Engineer: The target is dihydrofolate reductase from a Bacteroidota bacterium.

Target sequence: MGKIILNLAISLDGFMADEAGGVDWLNDFLRPDEDYGMKDFFTQCGTAIMGSKTYEQTLSFNYWYGDMEGVVFTSKELPPLEGRTIHFVDGDPATIVKGLRKKHKDSWLVGGASLIAQFVNNHLLDELIVTVVPRLIGKGIGLCPDINEIQKLRLMENKRFDDGVVQLKYSIDH

Starting binder: SVAEDRRRLREALEELLRDLRENPDPDAAYARFVESVKRELGAMPIFTLIVKEIKMLRDGDVAEQAREQLRRVRAN

Backbone model:
Amino acid sequence: MGKIILNLAISLDGFMADEAGGVDWLNDFLRPDEDYGMKDFFTQCGTAIMGSKTYEQTLSFNYWYGDMEGVVFTSKELPPLEGRTIHFVDGDPATIVKGLRKKHKDSWLVGGASLIAQFVNNHLLDELIVTVVPRLIGKGIGLCPDINEIQKLRLMENKRFDDGVVQLKYSIDH
Amino acid sequence: SVAEDRRRLREALEELLRDLRENPDPDAAYARFVESVKRELGAMPIFTLIVKEIKMLRDGDVAEQAREQLRRVRAN
């Protein structure tokens, strides 16, 4: 049964981006010899789930998430990317997730922050993989800034890297 | 701007392909490409994914993946 997985990097003080939405603080961790498990994760996943702003960025660079299918939550009419299977949906995320859970491969909740909050608040997220970089940035877009209740996590894995990065995998029990 | 970032990405990919033809060590060419992206384009999540995919995600050689990304940048 396919899982819905959030996988992202944060600063030690809990931000996924600076106030402008930028990630300059991650620059030292773009390494030619270490992918922090991204290759395996892309193999694990069959669907990328995103909001309209995230999709519009992929359009701007004609980028796509490997061989994954797409689910884009939007009320806008947005152009497809050639050669990709992308579903544009404007409805209850719970209904869409029900179908995704029937798939063999997992689904990656890419972002943005508003969609992440919707998935967390509706108990649709199964796993959270957080790559914590050794930086304090003080301000920015926090991880899960608009959650409506405390949610319990269970630690499944942790991994330390030689550069001070720590990767944590949690399950979310509901 | 988005247009300027696309041009810089195209140029970085073209340089990587030139470097791969001339360099007997593809890992060194890729490492130089990574540094070029960091210097010229800054860190954006989408550039991080593009850079990683060139080496890691399709199990193809770096040159083949770089040509694919260049086709995508040029088609846009």

Analyst: The structures and binding effects here may be plausible, but all are computed and none is measured.

Engineer: I'm thinking about T48V, in the binder's third helix. Is it worth it?

Analyst: Probably, yes. A gain in binding is predicted. T48 rests against target L30, while valine only grazes it, so that contact doesn't explain the gain. Elsewhere, binder K38 and A43 gain hydrogen bonds to the backbone of target N27 and V23, and binder L57 meets target M38. Binder K55 and M56 lose contacts with target P32 and K39. The benefit may come from this resettling. The variant becomes the reference.

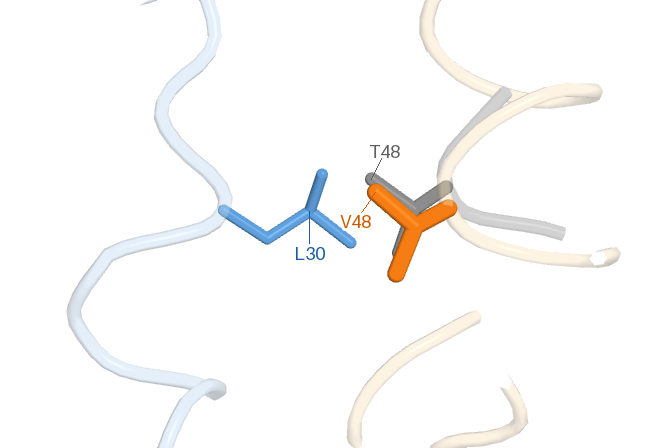
T48V beside target L30, with the old side chain gray, the new one orange and target residues blue. Throughout, dashed lines are the polar contacts of just the one model drawn; the description keeps to bonds found in a majority of the models.

Engineer: Tell me plainly whether D5I, in the first helix, helps or harms binding.

Analyst: It harms predicted binding badly. D5 lies against target F61. Isoleucine might seem a better partner for an aromatic ring, yet the variant has no reliable binding pose, and the old contact doesn't explain why.

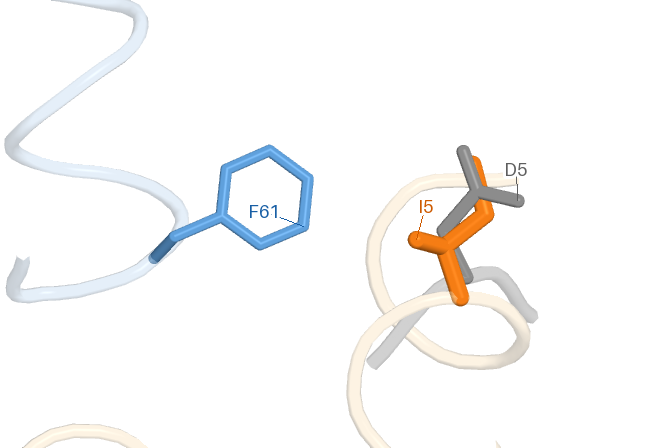
D5I with target F61.

Engineer: True or false: with R58K, in the loop after helix three, the binder no longer binds as well as the reference.

Analyst: True, it is predicted to bind less well. R58 brushes target K39, G66 and D67, whereas lysine keeps no steady contact. Binder M56 gains target M38, K39 and F42, but binder L49 loses target F42 and W108, and binder E53 loses target Y63. The charge is unchanged, so arginine's longer reach may help keep the helix seated.

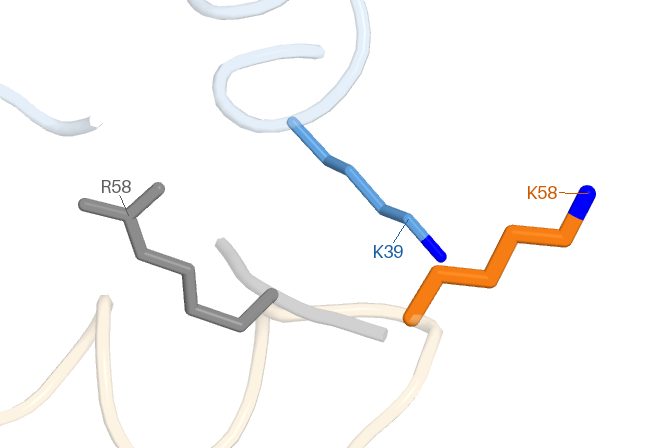
R58K near target K39, with the old binder laid onto the new pose.

Engineer: Would K38S, in the second helix, be worthwhile?

Analyst: Probably not; binding is predicted to fall sharply, with no dependable pose. Binder K38 lies along target N27 and L30 and hydrogen-bonds to the N27 backbone. Serine is probably too short to span that gap, and it also removes the positive charge.

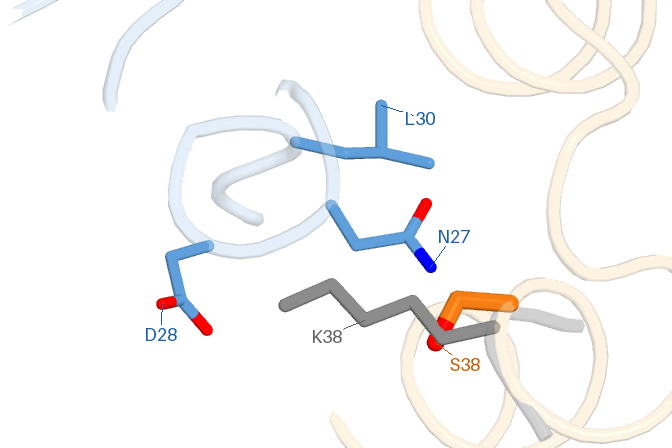
K38S near target N27, D28 and L30, with the variant laid onto the earlier design's pose.

Engineer: Does V34Y, in the same helix, help or harm?

Analyst: It harms, and the predicted loss is large. V34 nestles against target L30 and P32, hydrophobic partners for a small branched side chain. With tyrosine the binder finds no convincing placement, perhaps because the ring doesn't fit.

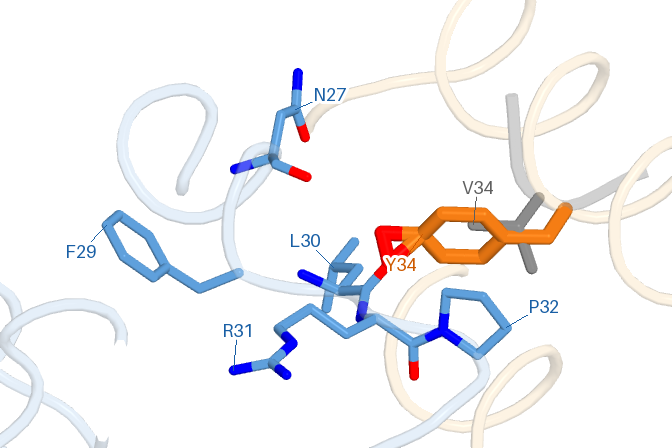
V34Y with target N27, F29, L30, R31 and P32.

Engineer: True or false: I50N and L57P together leave the binder weaker than the reference.

Analyst: True, far weaker in the prediction, and the pose becomes uncertain. I50, in helix three, contacts target Y63, while binder L57, in the following loop, covers target M38, K39 and F42. Asparagine makes a hydrophobic contact polar, and proline constrains the backbone. Either could be responsible.

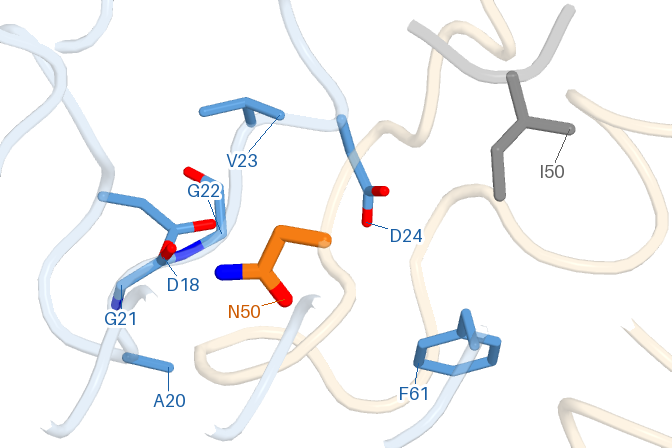
I50N with target residues including V23, D24 and F61, with the variant laid onto the earlier design's pose.

Engineer: I'm considering R6F in helix one with K55M in helix three. Worth it?

Analyst: Probably not; a steep drop in binding is predicted, with no trustworthy pose. R6 leans on target F61, and K55 just reaches target P32. Both mutations trade a positive charge for a hydrophobic group, but their effects can't be separated.

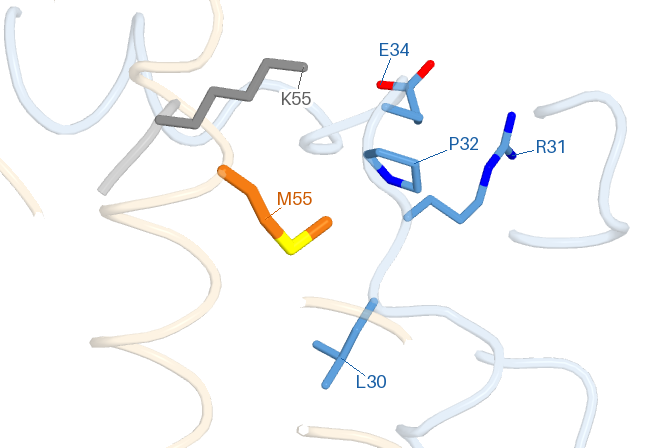
K55M with target L30, R31, P32 and E34.

Engineer: Tell me whether L57H with A75F, near the binder's C-terminus, helps or harms.

Analyst: The pair does severe harm to predicted binding, leaving no credible pose. Histidine is more polar than the leucine that fits against target M38, K39 and F42. Phenylalanine adds bulk where A75 only skims target N62. Both variants that replace binder L57 fare badly, but each has a second mutation, so the leucine's importance remains a suspicion.

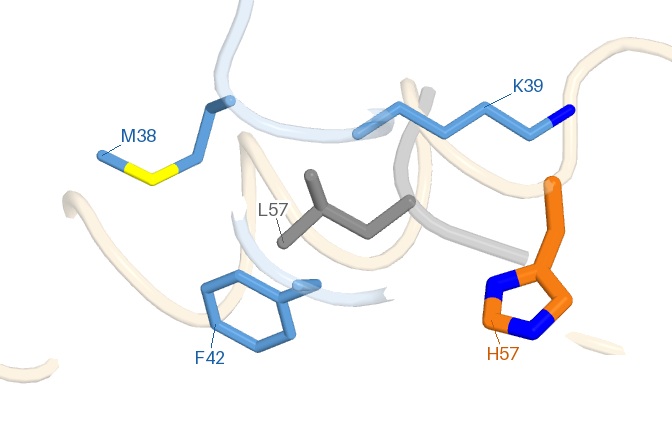
L57H with target M38, K39 and F42, with the variant laid onto the earlier design's pose.

Engineer: True or false: M44R, in the loop before helix three, weakens binding.

Analyst: False; it is predicted to bind much better. M44 has only glancing contact with target V23 and F61, while arginine settles against V23. Neighboring binder A43 gives up its backbone hydrogen bond to V23, but makes one to target N27 and nestles against L26 and N27. Binder K38 lets go of N27. Arginine's long hydrocarbon stem may seat the loop better while its charged tip stays solvated. This is the new reference.

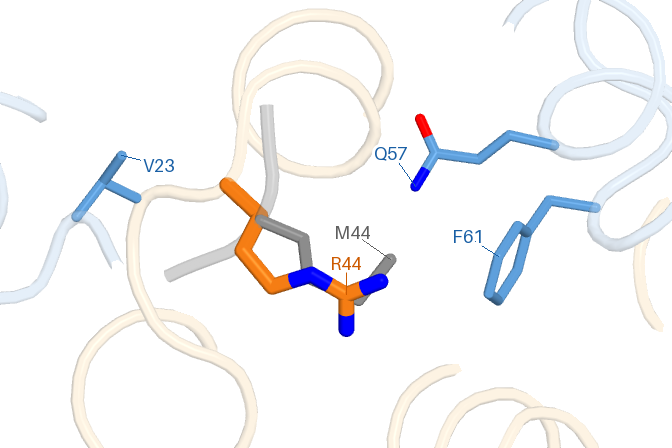
M44R with target V23, Q57 and F61.

Engineer: Is Q69F, in the fourth helix, worth making?

Analyst: Not for binding; essentially no change is expected. Q69 has no lasting target contact. Phenylalanine reaches target Y63, and binder R72 gains hydrogen bonding with target N62, but the extra contacts bring no clear benefit. We keep glutamine.

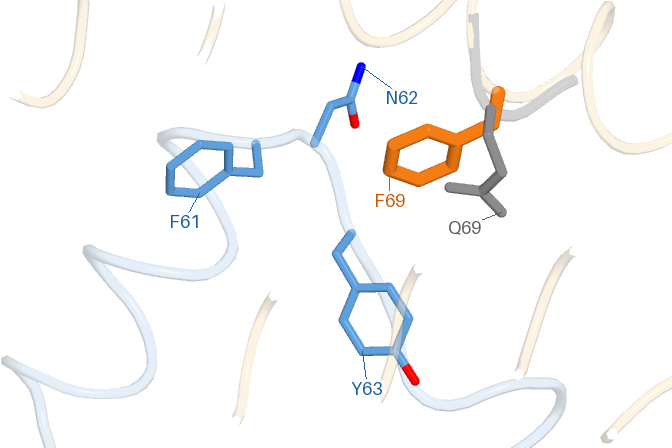
Q69F with target F61, N62 and Y63.

Engineer: Plainly, does K38R help or harm?

Analyst: Neither, really, in the prediction. Binder K38 now rests on target L30; arginine touches N27 instead, and binder V34 picks up target R31. Given the serine result, this position seems to need length, positive charge or both. Lysine stays.

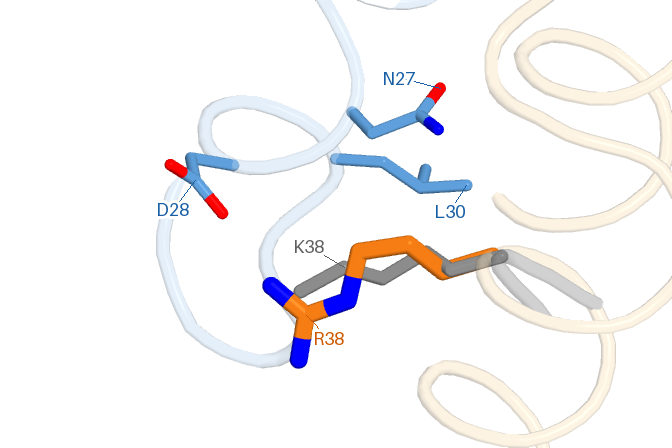
K38R with target N27, D28 and L30.

Engineer: True or false: with A75L, the binder falls short of the reference.

Analyst: False; it is predicted to bind about as well. Leucine makes fuller contact with target N62 than alanine does, but a polar asparagine probably offers it little reward. The mutation isn't carried forward.

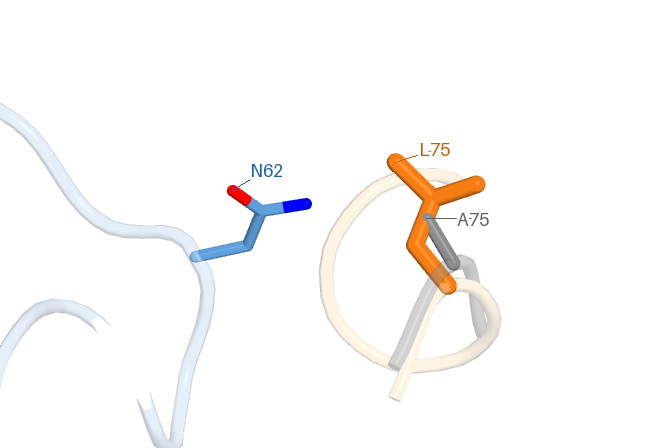
A75L with target N62.

Engineer: What about L9V, in helix one, together with R44V? Worth it?

Analyst: Probably not; predicted binding falls a long way. Both valines contact target F61, which L9 only brushed, and position 44 leaves target V23. Binder P45 picks up V23, but binder A43 loses target L30, binder L49 loses target W108, and binder K52 loses its hydrogen bond to the target D35 backbone. Undoing the favorable arginine is a plausible cause, though L9V may contribute.

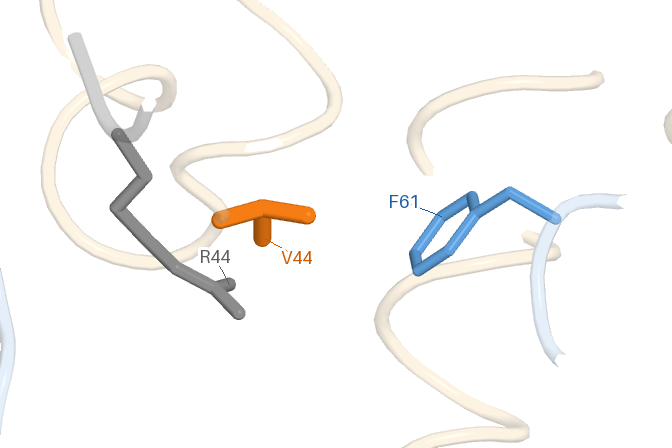
R44V with target F61, with the old binder laid onto the new pose.

Engineer: Tell me whether V48Y helps or harms.

Analyst: It harms predicted binding. V48 now sits against target L30. Tyrosine keeps that contact, adds target L26 and hydrogen-bonds to the backbone of L26 and N27. Further along the helix, however, binder K52 loses its hydrogen bond to target D35 and its contact with target M38. The large ring may shift the helix, trading a local gain for a poorer overall fit.

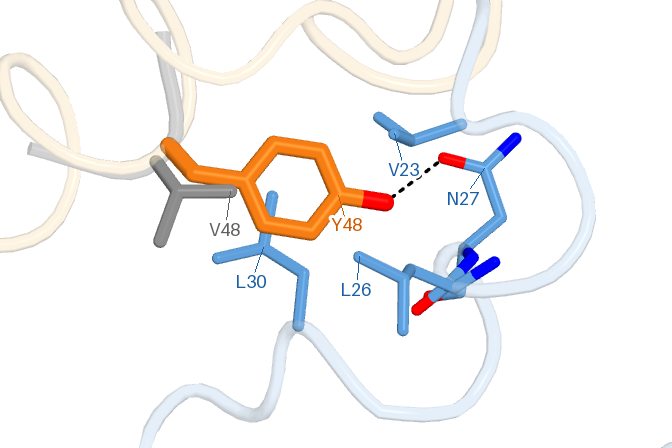
V48Y with target V23, L26, N27 and L30.

Engineer: True or false: A43S plus E53K binds less well than the reference.

Analyst: True, much less well by prediction, and no pose stands out. Binder A43 tucks against target L26, N27 and L30, where a hydroxyl may be unwelcome. E53, in helix three, hydrogen-bonds to target Y63, and lysine reverses its charge and cannot accept that bond. The pair doesn't show which matters more.

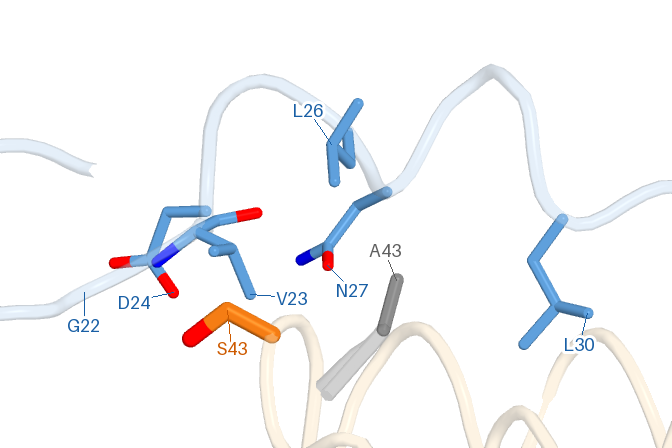
A43S with target residues including L26, N27 and L30, with the variant laid onto the earlier design's pose.

Engineer: I'm thinking about K52Y with M56F, both in helix three. Worth it?

Analyst: Probably, yes. Binding is predicted to improve. Tyrosine keeps the lysine's contacts with target D35 and M38, though not its backbone hydrogen bond. Phenylalanine lies along target P32, D33, E34 and D35, as methionine did. Binder K55 regains its hydrogen bond to the target P32 backbone, and binder R72 adds one to target N62. Flat rings may cover this stretch better than flexible chains, but neither mutation can be credited alone. Both join the reference.

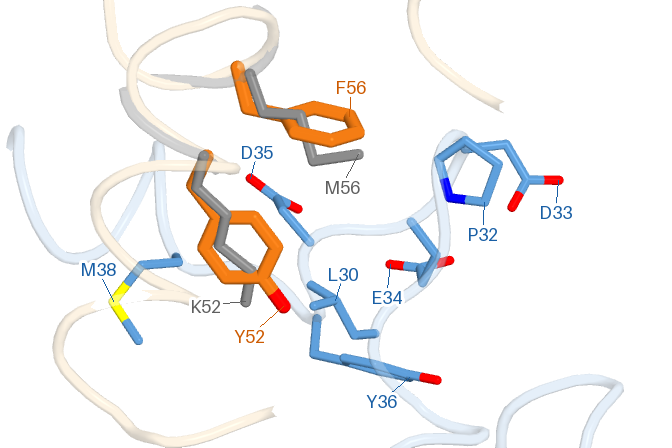
K52Y and M56F with target L30, P32, D33, E34, D35 and M38.

Engineer: Which design comes out best overall?

Analyst: The one carrying M44R, T48V, K52Y and M56F. It is predicted to bind far better than the start, with a confidently modelled interface.

Final binder: SVAEDRRRLREALEELLRDLRENPDPDAAYARFVESVKRELGARPIFVLIVYEIKFLRDGDVAEQAREQLRRVRAN

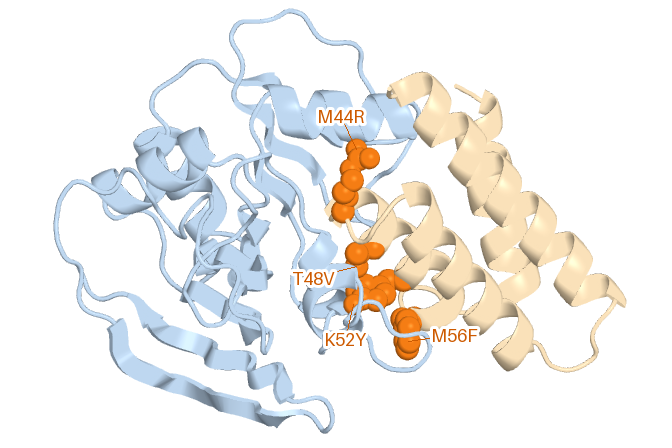
The final complex, with the target pale blue, the binder pale orange and side chains that differ from the start as orange spheres.

Engineer: So what does this target want from a binder?

Analyst: The predictions favor a largely hydrophobic third helix. Binder I46, F47, L49 and I50 cover the target's aromatic residues F42, F61, Y63, Y65 and W108, although none of the four is changed alone. Binder L57 adds contact with target M38 and F42, and binder E53 hydrogen-bonds to target Y63.

Against the target stretch from V23 to P32, they favor compact valines at binder positions 34 and 48, lysine or arginine at 38, and arginine at 44 beside the closely fitted A43. Along target P32 to M38, they favor the aromatic pair Y52 and F56.

They argue for keeping binder D5 and R58, and against tyrosine at 34 or 48 and serine at 38. Larger hydrophobic groups at 69 or 75 add contact without predicted benefit, so a mutation is best judged by how the whole interface settles around it.